The target was a bacterial Imm33-like domain-containing protein.

Target sequence: MRSSKEVCLKFDVTPYPIDGGEKLGIAIETIGKLPINGMRLEPENGTCGWFIWCGEEFSEDDDFFKPLHVNHIGNYLPEIEPYLSLPPGFRFLIAGEYEDVWHDPELGSM

Starting minibinder: QKKKNLDEFFREFARRVFQRAVNIFRRRGKTLRGLAYFFAAVDNEFRKLRKHPELSERQRKIIRRIFRRELRRAKRRLRQQ

All structures and binding effects here were predicted by a model, and experiments might show otherwise.

The first candidate put glutamine in place of the binder's Thr31, valine in place of Leu35, isoleucine in place of Tyr37 and phenylalanine in place of Ala40. Thr31 had no stable contact, Leu35 touched the target's Leu41 and Met110, and Tyr37 and Ala40 both met its Phe58 and Phe65. The candidate ranked far worse than the starting design, which remained the reference. It could not be placed reliably. Crowding at position 40 or the loss of Tyr37's backbone hydrogen bonds may have contributed.

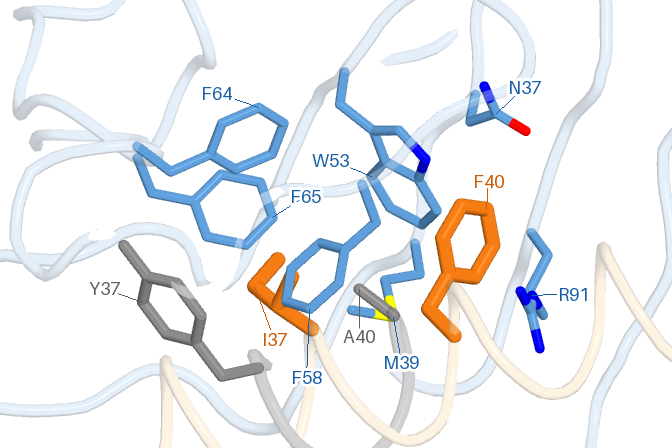
Isoleucine at 37 and phenylalanine at 40, overlaid on the reference pose near target Trp53, Phe58 and Phe65, with old side chains gray, new ones orange and target residues blue. Only one of the repeated predictions is pictured each time, with dashes for its possible hydrogen bonds; the text counts only contacts that most of the models share.

Next came methionine in place of both Leu35 and Phe39, tryptophan in place of Ala40 and valine in place of Ala41. These binder residues faced a largely hydrophobic surface, including target Met39, Leu41, Trp53 and Phe58. Predicted affinity fell steeply. No dependable binding mode emerged, and a bulky ring at 40 was again a suspect, though not an isolated one.

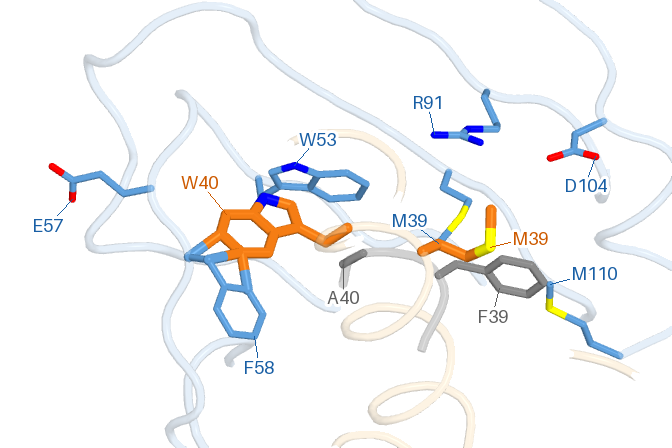
Tryptophan at 40 and methionine at 39, with target Met39, Trp53 and Phe58.

Lysine was tried in place of Leu71, which rested against target Glu106 from the third helix. The mutation was computed to be highly unfavorable. The complex became uncertain despite the apparent charge match, perhaps because leucine also helped hold the binder's helices together.

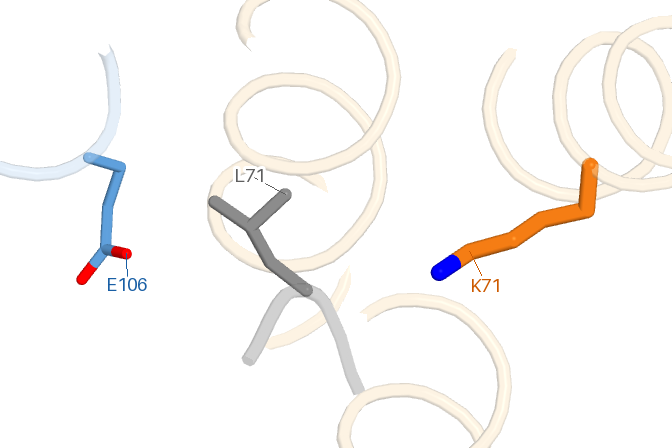
Lysine at 71, overlaid on the reference pose beside target Glu106.

Phenylalanine in place of Leu32 was paired with valine in place of Phe39. Leu32 lay against target Leu41, Glu44 and Phe51, while Phe39 reached Met39, Leu41, Glu106 and Leu107. This pair badly underperformed in silico. With no trustworthy structure, neither overfilling the first site nor underfilling the second could be confirmed.

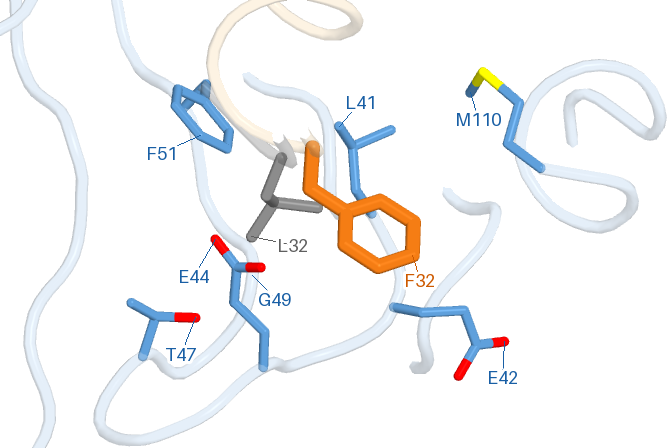
Phenylalanine at 32, with target Leu41, Glu44, Thr47 and Phe51.

Another candidate carried aspartate in place of Asn44, a neighbor of target Phe58. It was predicted to be strongly deleterious. The model found no convincing arrangement, plausibly because a negative charge suited neither that ring nor the nearby target Glu56 and Glu57.

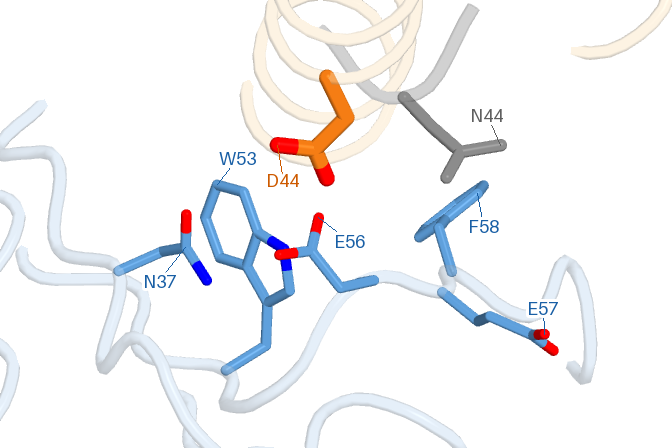
Aspartate at 44, overlaid on the reference pose near target Glu56, Glu57 and Phe58.

Isoleucine in place of Leu32 came with valine in place of Ala41, asparagine in place of Leu71 and tyrosine in place of Arg72. Leu32 touched target Phe51, Ala41 touched Phe58, and the other two met Glu106, Arg72 through a salt bridge. The combination ranked much worse. Its placement was unresolved, leaving the lost salt bridge as just one possible cause.

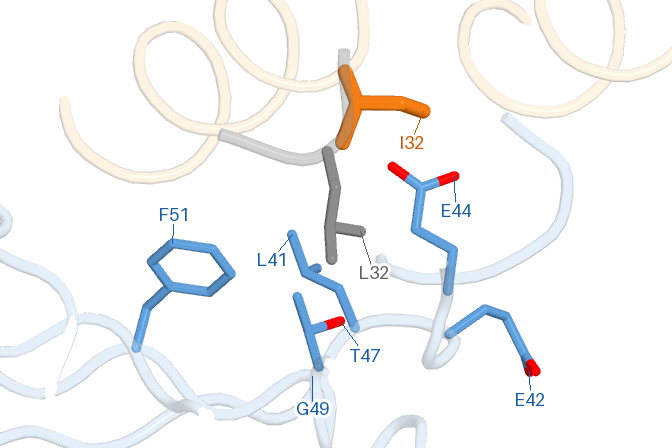
Isoleucine at 32, overlaid on the reference pose near target Leu41, Glu44 and Phe51.

Glutamate in place of Asp43 lengthened a side chain that formed a salt bridge with target Arg91. The change was predicted to be neutral and was not kept. Glutamate leaned against target Trp53 and gave up the bridge, apparently an even trade.

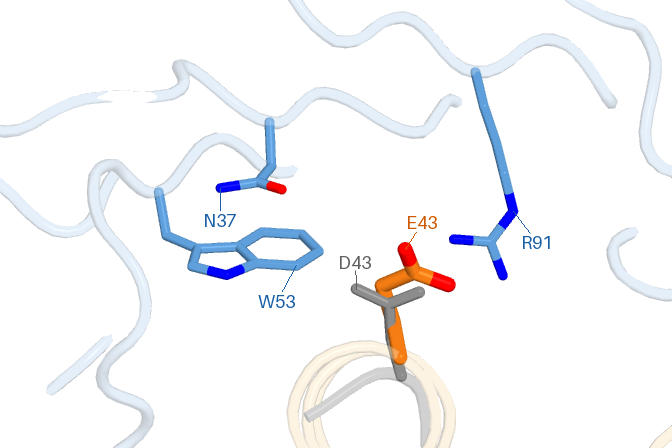
Glutamate at 43, with target Asn37, Trp53 and Arg91.

Glutamine was then tested in place of Leu32, beside target Leu41, Glu44 and Phe51. Predicted affinity rose sharply, and this candidate became the reference. Glutamine preserved those contacts while adding hydrogen bonds to target Thr47 and the backbone of Glu42. Its amide probably satisfied polar groups that leucine could only cover.

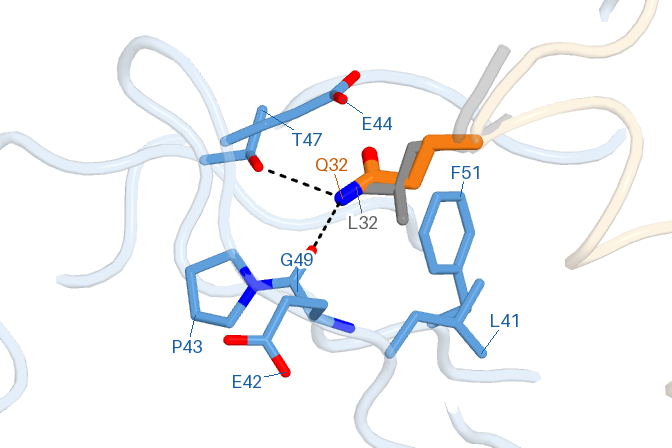
Glutamine at 32, with target Leu41, Glu42, Glu44, Thr47 and Phe51.

The next candidate had tyrosine in place of both Phe25 and Phe39, and valine in place of Asn44. Phe25 had no lasting target contact, Phe39 sat by target Met39, Leu41 and Leu107, and Asn44 touched Phe58. It outperformed the reference in silico and replaced it. Tyr25 reached target Met110, Tyr39 hydrogen-bonded to the backbone of Glu106 and Gly108, and Val44 met Glu57 and Phe58. The binder's Lys48 also gained a salt bridge to target Glu57. Added hydroxyls and a nonpolar neighbor for Phe58 could each have helped.

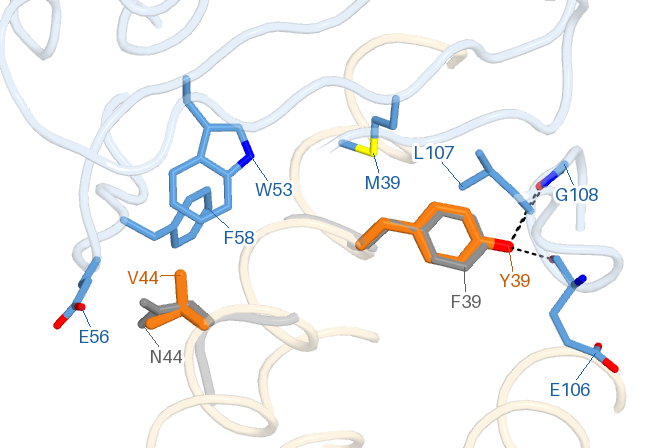
Tyrosine at 39 and valine at 44, with target Met39, Phe58, Glu106 and Gly108.

Leucine in place of both Gln32 and Ala41 was combined with glutamine in place of Arg47 and isoleucine in place of Leu78. Gln32 hydrogen-bonded to target Glu42 and Thr47, and the others contacted Phe58, Asn37 and Met110, respectively. The set was computed to be very unfavorable. Positions 41, 47 and 78 kept their partners, but the hydrogen bonds at 32 vanished, as did the Lys48 salt bridge. Given the earlier single mutation, reverting position 32 was the likeliest cause.

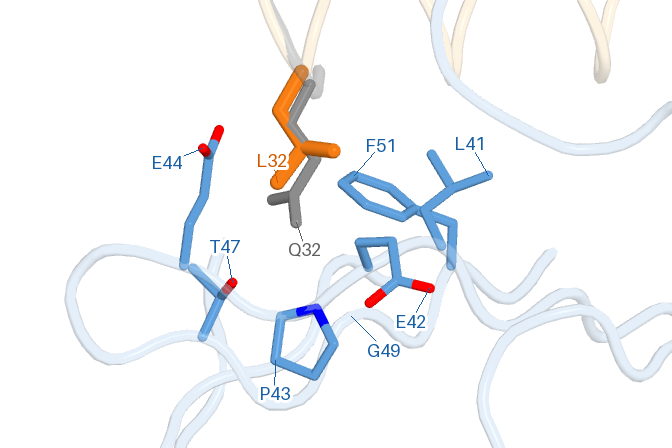
Leucine at 32, with target Glu42, Glu44, Thr47 and Phe51.

Glutamine in place of Arg20 altered a first-helix residue that lay along target Glu60 and formed a salt bridge with it. This candidate ranked worse. Only a hydrogen bond to Glu60 remained, suggesting that the positive charge mattered on this acidic loop.

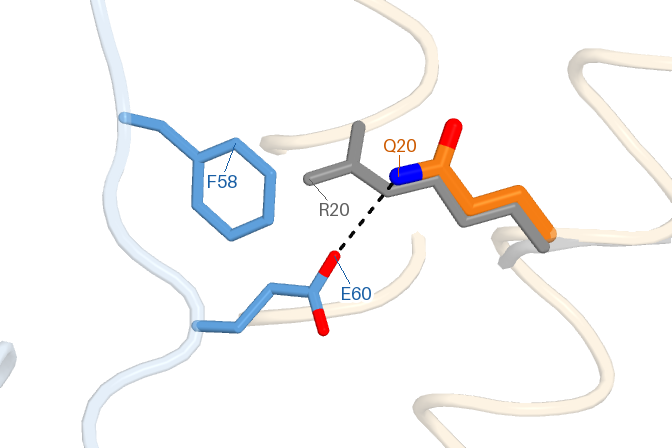
Glutamine at 20, with target Phe58 and Glu60.

Tryptophan in place of Tyr25 and phenylalanine in place of Tyr37 accompanied asparagine in place of both Tyr39 and Lys48. Tyr25 touched target Met110, Tyr37 and Tyr39 hydrogen-bonded to target backbone, and Lys48 paired with Glu57. Predicted affinity dropped a long way. The binder's position was left in doubt, possibly because so many polar anchors went at once.

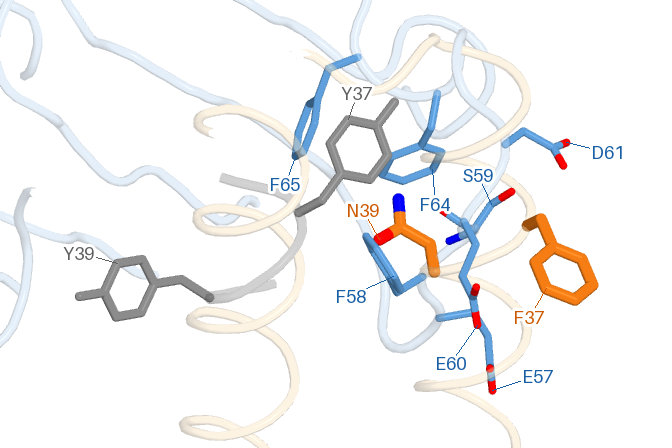
Phenylalanine at 37 and asparagine at 39, overlaid on the reference pose, with target Phe58, Glu60, Phe64 and Phe65.

Phenylalanine was introduced in place of Arg33, which hydrogen-bonded to the backbone of target Asp62 and Phe65. It underperformed the reference by a wide margin in silico. No reliable complex was obtained, and in this sequence the arginine may have been needed to secure that loop.

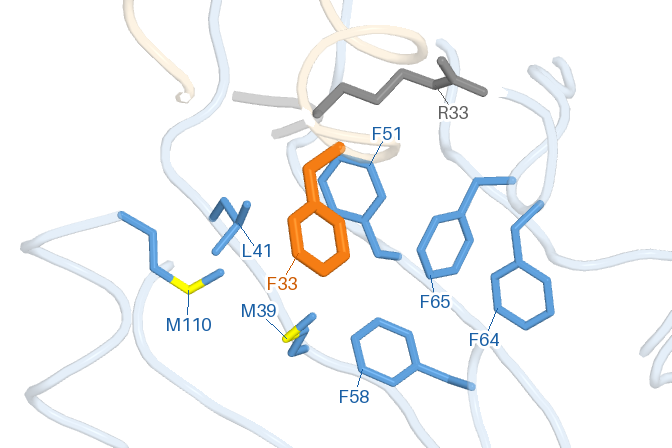
Phenylalanine at 33, with target Phe51, Phe58, Phe64 and Phe65.

A further candidate put arginine in place of Tyr37, leucine in place of Ala41, and alanine in place of both Arg50 and Gln80. Tyr37 nestled among target Phe58, Phe64 and Phe65 and hydrogen-bonded to their loop's backbone, Ala41 touched Phe58, and the other two had no persistent partner. These mutations were predicted to be beneficial, and all entered the reference. Arg37 stayed against Phe58 and Phe65, bonded to the backbone of Glu60 and Asp61, and formed a salt bridge with Asp62. Leu41 still touched Phe58, while the binder's Arg33 let go of Asp62 and settled against target Phe51 and Phe65. A long, positive side chain plausibly suited this aromatic and acidic site, although its effect was not isolated.

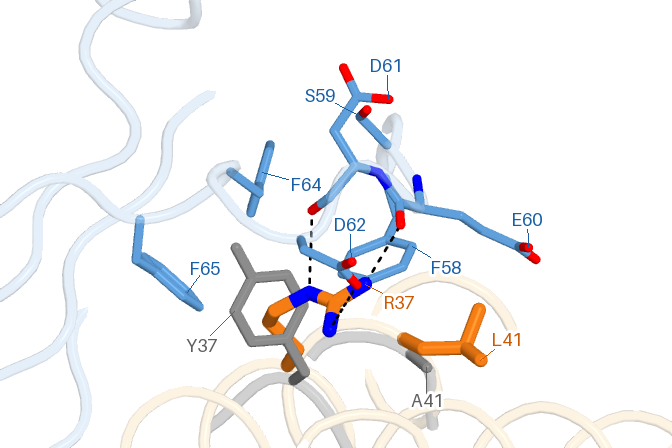
Arginine at 37 and leucine at 41, with target Phe58, Glu60, Asp62 and Phe65.

Methionine in place of Phe18 was joined by phenylalanine in place of Arg33. Phe18 made no regular target contact, whereas Arg33 now lay against target Phe51 and Phe65 and bonded to the latter's backbone. The candidate ranked better and became the reference. Phe33 spread across target Gly25, Phe51, Phe65, Lys66 and Pro67, Arg37 shifted its backbone bonding to Asp62, and Met18 stayed clear of the target. The ring that had fared poorly before may have been acceptable because Arg37 now held Asp62, though Met18 could also have contributed.

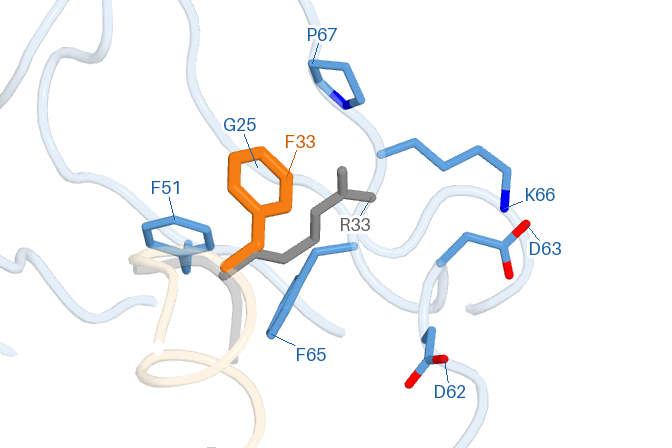
Phenylalanine at 33, with target Gly25, Phe51, Phe65, Lys66 and Pro67.

Lysine in place of Arg28 came with threonine in place of Tyr39 and tyrosine in place of Lys51. Arg28 and Lys51 formed salt bridges with target Asp62 and Glu56, and Tyr39 bonded to the backbone of Glu106 and Gly108. Predicted affinity fell, so the reference stood. Lys28 kept its bridge, but Thr39 reached only target Met39 and Tyr51 found no steady partner. Either loss could have accounted for the decline.

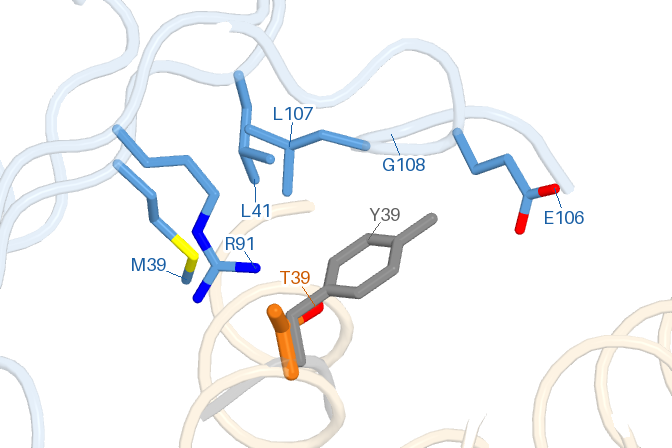
Threonine at 39, with target Met39, Leu41, Glu106 and Gly108.

The best design overall was the candidate that introduced Met18 alongside Phe33. It also carried Tyr25, Gln32, Arg37, Tyr39, Leu41, Val44, Ala50 and Ala80, ranked far better than the start, and had a confidently predicted interface.

Final sequence: QKKKNLDEFFREFARRVMQRAVNIYRRRGKTQFGLARFYALVDVEFRKLAKHPELSERQRKIIRRIFRRELRRAKRRLRAQ

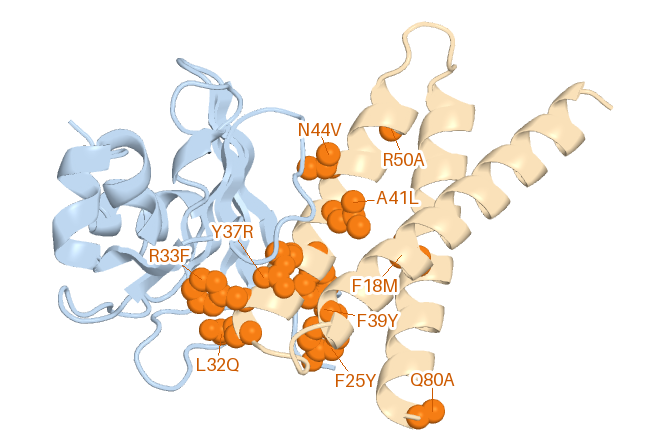
The final complex, with the target pale blue, the binder pale orange and side chains that differ from the start as orange spheres.

The predictions favored a binder whose second helix covered the target's hydrophobic face and hydrogen-bonded around its rim. The clearest preference was for glutamine at binder position 32, reaching target Glu42 and Thr47. With less certainty, since they arrived in groups, the predictions favored tyrosine at 39 for the backbone of target Glu106 and Gly108, arginine at 37 for Asp62, and nonpolar residues at 41 and 44 over Phe58. Phenylalanine at 33 was favored only in a sequence with Arg37 and Met18. Small alanines at 36 and 40 sat against the target's aromatic rings, and Tyr25, Leu35 and Leu78 met its Met110.

Around that core, the best design matched acidic target residues with positive ones: Arg20 with Glu60, Arg27 and Arg28 with Asp62, Lys48 with Glu57, Lys51 with Glu56 and Arg72 with Glu106. Position 43, near target Arg91, accepted either acidic side chain. The predictions argued against aspartate at 44, lysine at 71 and removing the charge at 20, and, from combined mutations only, against large rings at 40 or non-aromatic residues at 39.